The target is 50S ribosomal protein L14e from Archaea.

Target sequence: MFKPGLICRKTAGQEKGRVCIVLDVKDNLATIDGYVRKRKCNIGHLEPLASVELPNGASHEDILVLLEASGFKNGGIDKKKKAMKERWKKKSKAR

Starting nanobody (VHH), numbered sequentially along the chain: QVQLQESGGGLVQPGGSLRLSCAASGFTSSPLAMGWFRQAPGKEREFVAASIWKFGTTNYADSVKGRFTISTDNAKNTVYLQMNSLNSGDTAVYYCAAFTEEGLRSGGPSGYNYWGQGTQVTVSS

Structure prediction before any mutation:
């Protein structure tokens, strides 16, 4: 069941394949953070992988520690490659 | 320099038990987490268990939950993995690893940035 501390993989959207942790659930929306931008996400777009105990007031950095300490990676995309891709996107100011 | 030394591996019958130890030295500050990974021949290294010191919690791969227990002895800077009810799927080289703040900030795929040389566990049928 979707609840705070659930580790998930996104199954849709631009961040498909990236891992995150559920921070809160209201109806069919989960607040997520991790290797995704912090946002509300439809639970139908999340694949449960594992659970961790979520400390109160966890920062973004704390969420990354929980994910990596539990053996999860940024969907196989290293941070340097992601930064390079974002820099290429920024060169297109028409977008 | 940070060093991790595993011990306690060996040959064991199915259903048996082993206790792995990882002696850690050379840290200037406490790691964020200490963990165990394993690698069977021809397979990728996989997560087994972690003691997440920053939050005082532990986590386990689903395949070992209820059979393996990670623990620590802070006085000895040692991390243990108690492995019970072993089966042939547990045969692998087991690695101790440390997750530090430097590892968290690196551009690599994992925050675990220090690794031991490994200890062999073989479960014979």
């Amino acid at each position: 069941m979707f609840k705070p501390g659930l580790i998930c993989r996104k199954t849709a959207g631009q961040e498909k394949g990236r891992v995150c942790i559920v921070l809160d659930v209201k109806d069919n929306l989960a607040t997520i953070d991790g290797y995704v931008r912090k946002r509300k996400c439809n639970i139908g777009h999340l694949e449960p992988l594992a659970s961790v105990e979520l400390p109160n007031g966890a920062s973004h950095e704390d969420i990354l520690v929980l994910l990596e300490a539990s053996g999860f990676k940024n969907g196989g995309i290293d941070k340097k490659k992601k930064a390079m891709k974002e820099r290429w996107k920024k060169k297109s100011k028409a977008r | 320099q940070v060093q991790l030394q595993e011990s306690g591996g060996g040959l064991v019958q199915p259903g048996g038990s082993l206790r792995l130890s990882c002696a850690a030295s050379g840290f200037t500050s406490s790691p964020l987490a200490m963990g165990w990974f394993r690698q069977a021949p021809g397979k990728e290294r996989e997560f087994v268990a972690a003691s997440i010191w920053k939050f005082g919690t532990t986590n386990y791969a689903d395949s070992v939950k209820g059979r393996f227990t990670i623990s620590t002895d802070n006085a000895k800077n040692t991390v243990y993995l108690q492995m019970n009810s072993l089966n042939s799927g547990d045969t692998a080289v087991y690695y101790c690893a440390a997750f530090t703040e430097e590892g968290l900030r690196s551009g690599g795929p994992s925050g675990y940035n220090y690794w031991g040389q490994g200890t062999q566990v073989t479960v014979s049928s």

Every structure and outcome described here comes from a computational prediction, and none is measured.

The first trial changes binder phenylalanine 55 to tyrosine in CDR2 and tyrosine 112 to lysine in CDR3. Phe55 lies against target Pro55, Asp62, Val65 and Leu66, while Tyr112 rests on target Ala69 and hydrogen bonds to its backbone. Predicted affinity is much lower, so the starting design remains the parent sequence, the one on which further substitutions are made. Tyr55 hydrogen bonds to target Asp62 but leaves Val65 and Leu66, and Lys112 finds no steady partner. The binder shifts, losing hydrogen bonds to target Glu53 and Ser70. Reduced aromatic cover of the target helix is a plausible cause, though neither substitution can be singled out.

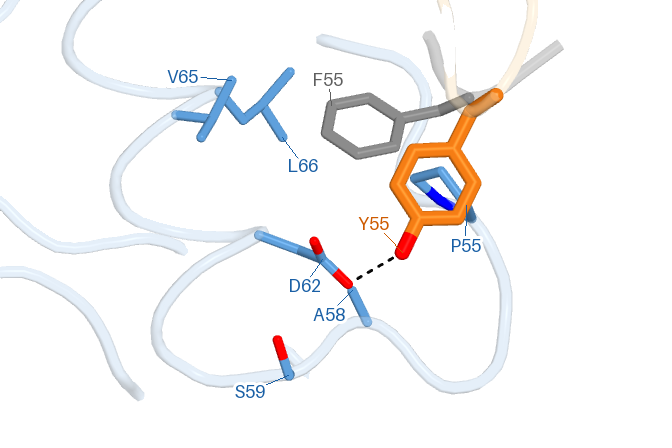
Binder phenylalanine 55 to tyrosine, with the old side chain gray, the new one orange, and target residues including Pro55, Asp62, Val65 and Leu66 blue. Here and below, any dashes link polar atoms that lie close in one sampled model; only those that persist from model to model count as bonds in the text.

The second trial changes glycine 111 to glutamate in CDR3, where the glycine backbone hydrogen bonds to target Glu68. The substitution is computed to be unfavorable. Glu111 only grazes target Glu68 and Lys85, the pose moves, and binder Leu104 and Arg105 lose their contacts with target Glu61. Repulsion from Glu68 may contribute, as may the loss of glycine's backbone freedom.

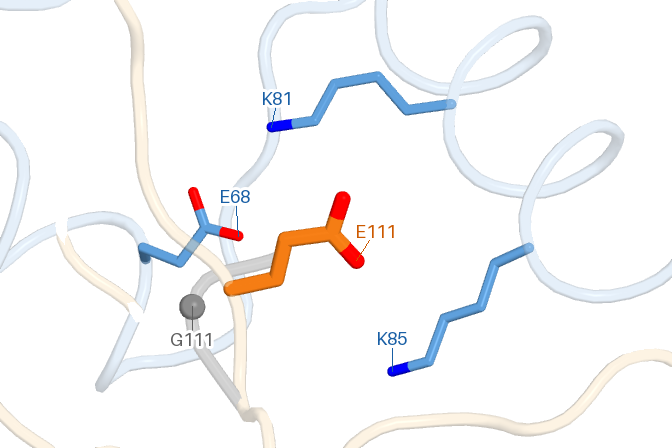
Binder glycine 111 to glutamate near target Glu68, Lys81 and Lys85, with the old binder overlaid on the new pose.

Next come isoleucine 52 to threonine in CDR2 and serine 106 to tyrosine in CDR3. Ile52 sits against target Ala69, whereas Ser106 has no consistent contact. Together they are computed to be strongly unfavorable. The variant cannot be placed reliably on the target, so its contacts are unknown. A smaller, polar threonine may cover Ala69 poorly, but the bulky tyrosine could also disturb CDR3.

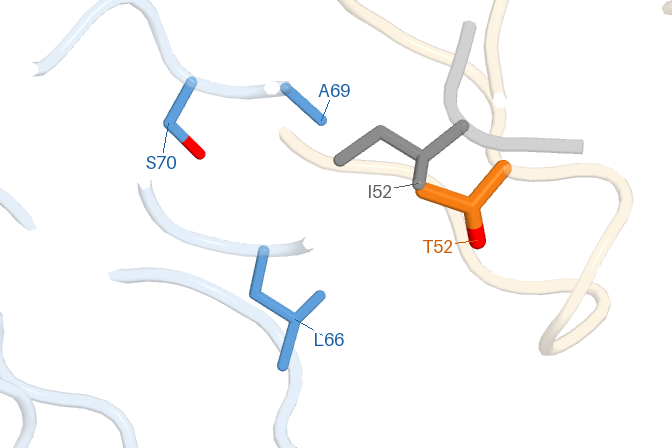
Binder isoleucine 52 to threonine beside target Leu66, Ala69 and Ser70.

The fourth trial makes two CDR2 substitutions, alanine 50 to isoleucine and asparagine 59 to arginine. Binder Ala50 just reaches target Ala69, and Asn59 contacts target Val52 and hydrogen bonds to Ser70. Predicted affinity is far lower, and no dependable pose emerges. Both replacements are larger, which suggests crowding where the two proteins approach closely, although either one could be responsible.

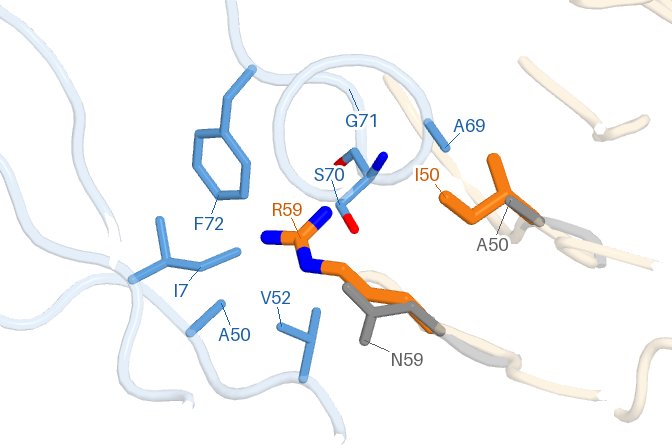
Binder alanine 50 to isoleucine and asparagine 59 to arginine, overlaid on the parent pose near target Val52, Ala69 and Ser70.

In the fifth trial, binder glycine 111 to arginine puts a positive side chain at the position whose backbone bonds to target Glu68. The result is a lower predicted affinity. Arg111 lies along Glu68 and forms a salt bridge with it, but two other salt bridges disappear, from binder Lys54 to target Asp62 and from binder Arg105 to target Glu61. Binder Leu104 also leaves Glu61. Since both charges are disfavored at position 111, charge alone is unlikely to be the explanation.

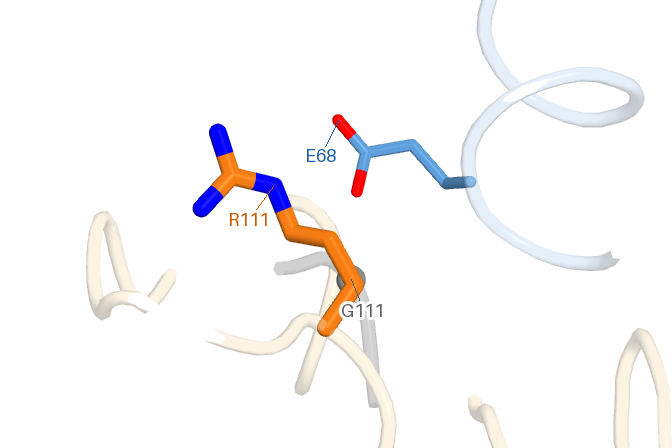
Binder glycine 111 to arginine beside target Glu68.

The sixth trial pairs phenylalanine 99 to tryptophan with leucine 104 to aspartate, both in CDR3. Phe99 covers target Val65, Glu68 and Ala69, and Leu104 leans on target Glu61 and Val65. This pair is computed to be unfavorable. Trp99 reaches the same three residues, while Asp104 holds no steady contact. The shifted binder loses its salt bridge to target Glu61 and hydrogen bonds to Glu53 and Glu68. An aspartate probably suits this acidic surface poorly, but its effect cannot be separated from that of the larger ring.

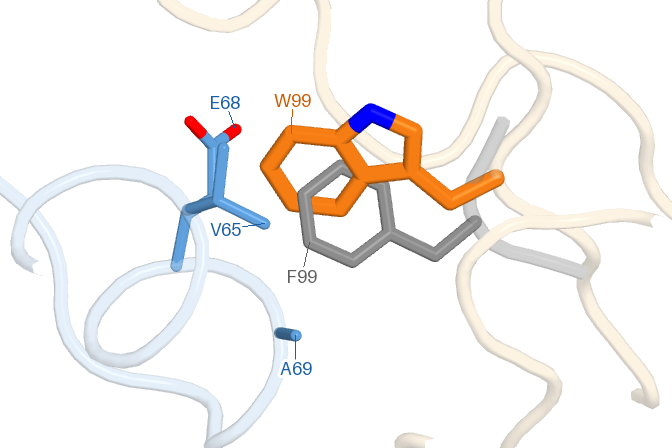
Binder phenylalanine 99 to tryptophan with target Val65, Glu68 and Ala69.

Lysine 54 to asparagine, the seventh trial, replaces the CDR2 residue that forms a salt bridge with target Asp62. Predicted affinity is lower than for the parent sequence. Asn54 has no lasting partner, and as the pose moves, binder Thr57 loses its hydrogen bond to target Glu53 and binder Leu104 comes off the helix. The positive charge probably helps to hold this pose against the acidic target surface.

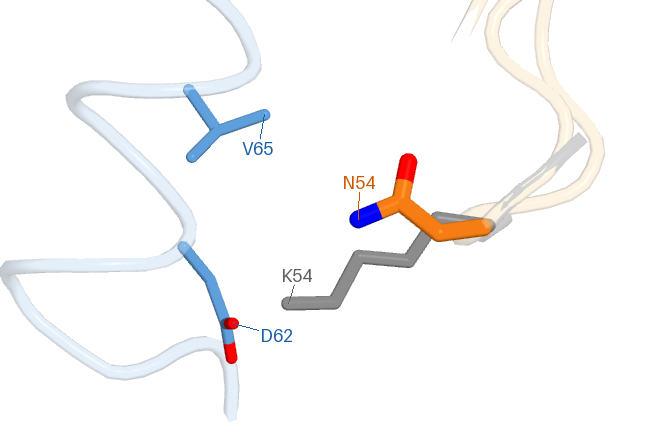
Binder lysine 54 to asparagine near target Asp62 and Val65.

The eighth trial changes binder glycine 111 to asparagine, placing a neutral side chain at the backbone contact with target Glu68. It is computed to be unfavorable. Asn111 keeps the hydrogen bond and adds packing against Glu68, yet the binder shifts and loses contacts with target Glu53 and Glu61. Acidic, basic and neutral replacements all fall short, which suggests that the loop benefits from glycine's small size or flexibility.

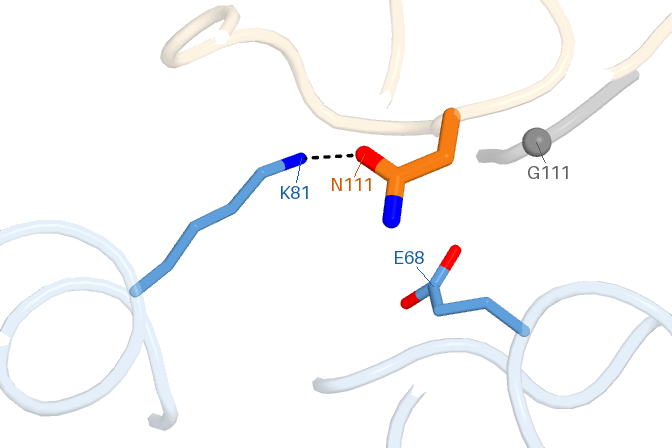
Binder glycine 111 to asparagine near target Glu68 and Lys81.

The ninth trial is phenylalanine 99 to leucine, replacing the CDR3 ring that lies over target Val65, Glu68 and Ala69. Predicted affinity is higher, and this variant becomes the parent sequence. Leu99 retains Glu68 and Ala69 but gives up Val65, and binder Leu104 trades its contact with target Glu61 for one with Glu68. A smaller hydrophobic side chain may let CDR3 settle more comfortably against the helix, even though it touches fewer residues.

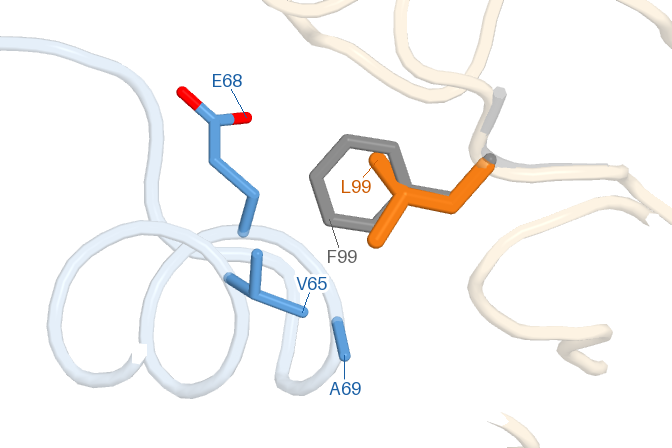
Binder phenylalanine 99 to leucine at target Val65, Glu68 and Ala69, with the old binder overlaid on the new pose.

With Leu99 carried forward, the tenth trial combines binder phenylalanine 55 to tyrosine with glutamate 102 to valine. Phe55 contacts target Pro55, Asp62, Val65 and Leu66, while Glu102 in CDR3 has no regular partner. The combination is computed to be unfavorable. Tyr55 gains a hydrogen bond to Asp62 but loses Leu66, and Val102 meets target Leu64, Val65 and Glu68. In the altered pose, the backbone of binder Gly103 bonds to Glu68 as binder Leu104 leaves it. The added contacts apparently do not repay the rearrangement, though they do not reveal which substitution is costly.

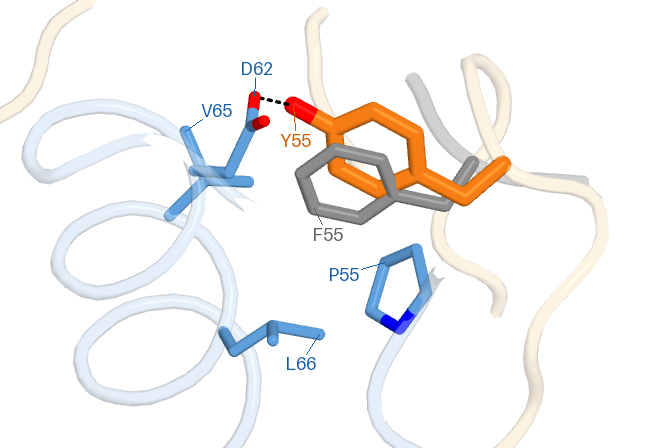
Binder phenylalanine 55 to tyrosine among target Pro55, Asp62, Val65 and Leu66.

The eleventh trial takes binder phenylalanine 55 to tyrosine alone, on the same patch of target Pro55, Asp62, Val65 and Leu66. Predicted affinity is lower, so the parent sequence stands. Tyr55 keeps all of those contacts and adds a hydrogen bond to Asp62, with a shift in pose. The contacts do not explain the loss, and a new hydrogen bond is evidently no guarantee of a predicted gain.

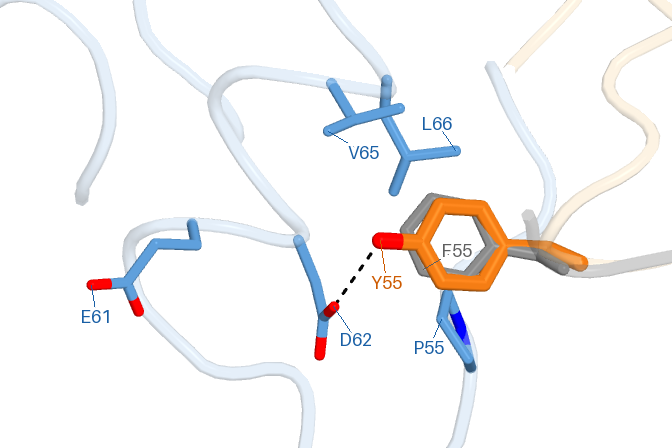
Binder phenylalanine 55 to tyrosine with target Pro55, Glu61, Asp62, Val65 and Leu66.

The twelfth trial changes asparagine 59 to serine in CDR2 and serine 110 to leucine in CDR3. Asn59 touches target Val52 and hydrogen bonds to Ser70, while Ser110 only brushes target Glu68. The pair is computed to be favorable, and both substitutions enter the parent sequence. Ser59 keeps the asparagine's contacts and adds a hydrogen bond to the backbone of target Ser51, whereas Leu110 makes only glancing contacts with target Glu68, Gly71 and Lys73.

The pose also shifts so that the two backbones pair, binder Thr58 with target Glu53 and binder Tyr60 with target Ser51. In exchange, binder Leu32, Lys54 and Gly111 lose their respective interactions with target Val65, Asp62 and Glu68. The shorter serine plausibly lets CDR2 approach the edge of the target strand, although a contribution from Leu110 cannot be excluded.

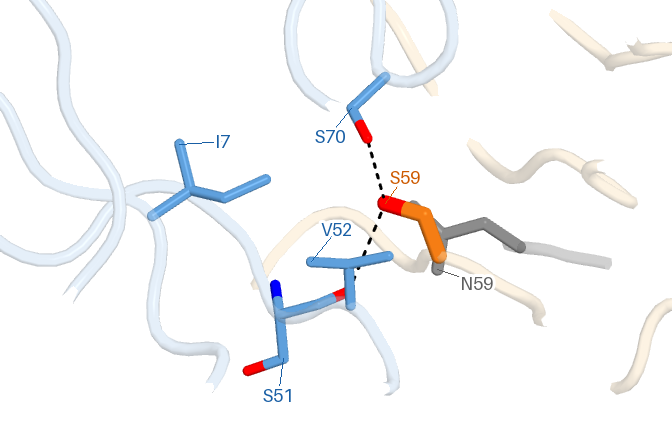
Binder asparagine 59 to serine beside target Ile7, Ser51, Val52 and Ser70.

In the thirteenth trial, binder alanine 50 to leucine enlarges a CDR2 side chain that lightly touches target Ala69. Predicted affinity is much lower, and the variant has no reliable placement. Together with the earlier variant carrying isoleucine here, this suggests that there is little room at binder position 50. A light contact need not mean there is a cavity to fill.

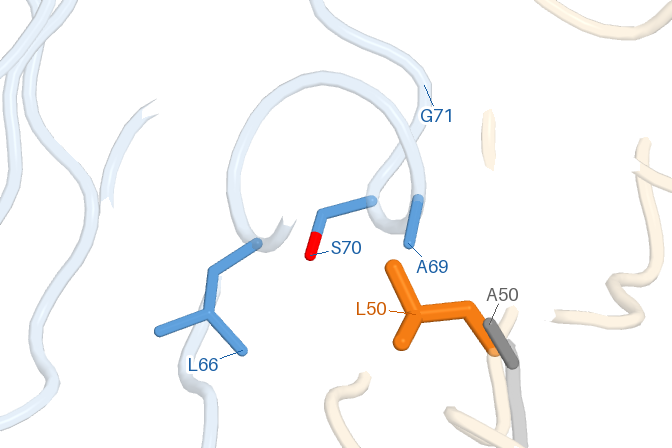
Binder alanine 50 to leucine, overlaid on the parent pose near target Leu66, Ala69, Ser70 and Gly71.

The fourteenth trial changes binder serine 59 to isoleucine. The serine rests against target Val52 and hydrogen bonds to Ser70 and the Ser51 backbone. This substitution is computed to be unfavorable. Ile59 contacts target Ile7, Val52, Ala69 and Ser70, but its side chain cannot make either hydrogen bond, and the backbone link between binder Thr58 and target Glu53 breaks. A small polar residue that permits close backbone pairing seems to be worth more here than broader hydrophobic contact.

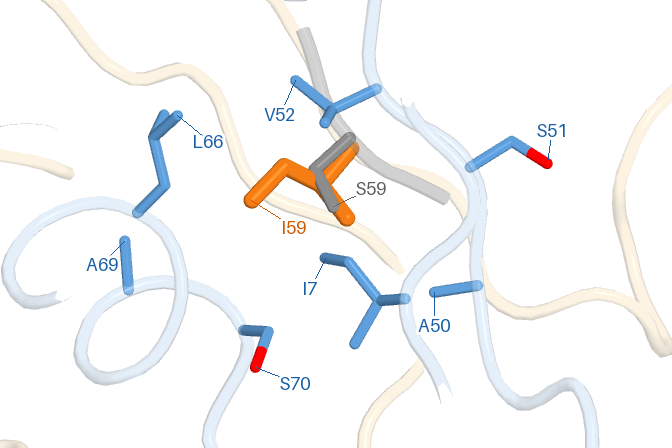
Binder serine 59 to isoleucine among target Ile7, Ser51, Val52, Ala69 and Ser70.

The fifteenth trial alters neighbors in CDR2, lysine 54 to arginine and phenylalanine 55 to tyrosine. Lys54 now only skims target Val65, while Phe55 still covers target Pro55, Asp62, Val65 and Leu66. Predicted affinity is higher, and both substitutions are carried forward. Arg54 remains at the fringe of Val65, and Tyr55 preserves the ring's contacts while hydrogen bonding to Asp62, this time without a change of pose. Tyrosine made the same contacts when it was disfavored alone, so they cannot account for the difference. The pose adopted with Ser59 and Leu110 may accommodate the hydroxyl better, or Arg54 may supply the benefit.

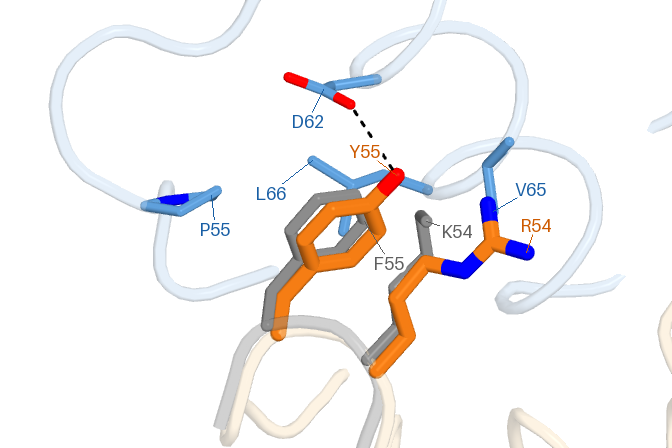
Binder lysine 54 to arginine and phenylalanine 55 to tyrosine with target Pro55, Asp62, Val65 and Leu66.

Glycine 103 to tyrosine and leucine 110 to lysine, both in CDR3, make up the sixteenth trial. Gly103 grazes target Glu68, and Leu110 has faint contacts with target Glu68, Gly71, Phe72 and Lys73. Predicted affinity is essentially unchanged, and the parent sequence is retained. Tyr103 finds no steady partner, while Lys110 lies against Glu68. Binder Leu32 and Leu104 regain target Val65 and binder Gly111 bonds to Glu68 again, but binder Gly108 loses its hydrogen bond to target Lys73. These changes may offset one another.

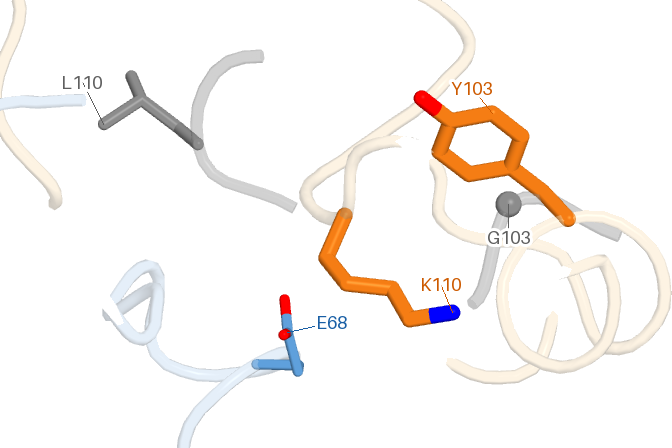
Binder glycine 103 to tyrosine and leucine 110 to lysine near target Glu68, with the old binder overlaid on the new pose.

The seventeenth trial changes binder tyrosine 55 to threonine and leucine 99 to tyrosine. Tyr55 spans target Pro55, Val65 and Leu66 and bonds to Asp62, while Leu99 sits on target Glu68 and Ala69. The pair is computed to be strongly unfavorable and yields no trustworthy pose. Threonine is probably too short to replace the ring, and tyrosine may crowd a site where leucine outperforms phenylalanine. Either or both could cause the loss.

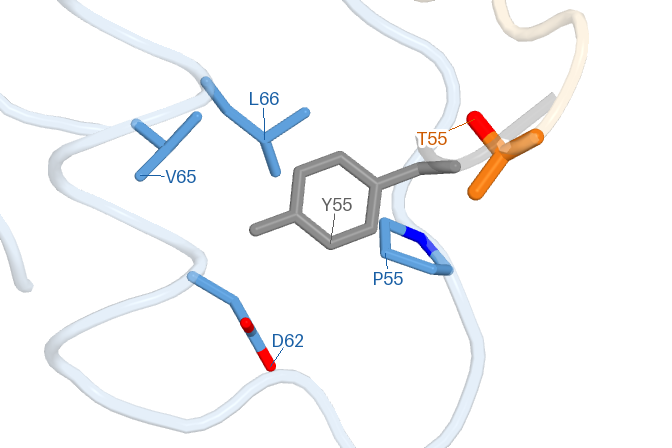
Binder tyrosine 55 to threonine, overlaid on the parent pose near target Pro55, Asp62, Val65 and Leu66.

The best design is the one from the fifteenth trial, with a predicted affinity far higher than that of the starting nanobody. It carries lysine 54 to arginine, phenylalanine 55 to tyrosine, asparagine 59 to serine, phenylalanine 99 to leucine and serine 110 to leucine, and its interface is predicted with confidence.

Final sequence: QVQLQESGGGLVQPGGSLRLSCAASGFTSSPLAMGWFRQAPGKEREFVAASIWRYGTTSYADSVKGRFTISTDNAKNTVYLQMNSLNSGDTAVYYCAALTEEGLRSGGPLGYNYWGQGTQVTVSS

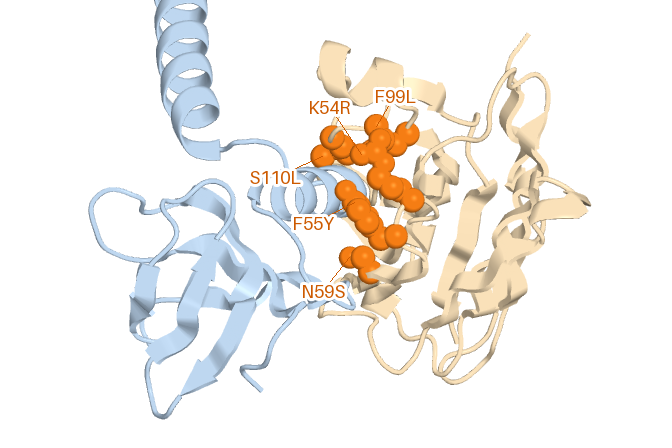
The whole final complex, with the target pale blue, the binder pale orange and the side chains that differ from the start as orange spheres.

The predictions favor a binder that covers the target helix from Asp62 to Ser70 while pairing with the neighboring strand. On the helix, they favor an aromatic ring at binder position 55, with tyrosine preferred only in the company of Arg54, Ser59 and Leu110. Target Ala69 is surrounded by binder Ile52, Leu99 and Tyr112, and a medium-sized hydrophobic side chain does best among those tried at position 99. Along the strand, a small hydrogen-bonding residue is favored at binder position 59, with the backbones of binder Thr58, Tyr60 and Asp62 bonding to target Glu53, Ser51 and Leu49, respectively. Framework Phe37 and Phe47 cover target Gly71, and CDR3 Gly107 and Gly108 hydrogen bond to target Lys73.

The predictions also favor keeping binder Ala50 small, Gly111 as glycine and position 54 positively charged. They argue against bulk at binder positions 50 and 59. Less certainly, because the evidence comes from paired substitutions, they disfavor a polar residue at 52, an acid at 104 and loss of the ring at 55 or 112. Extra contacts alone are a poor guide on this target, and a substitution disfavored in one parent sequence can deserve another trial once the pose has changed.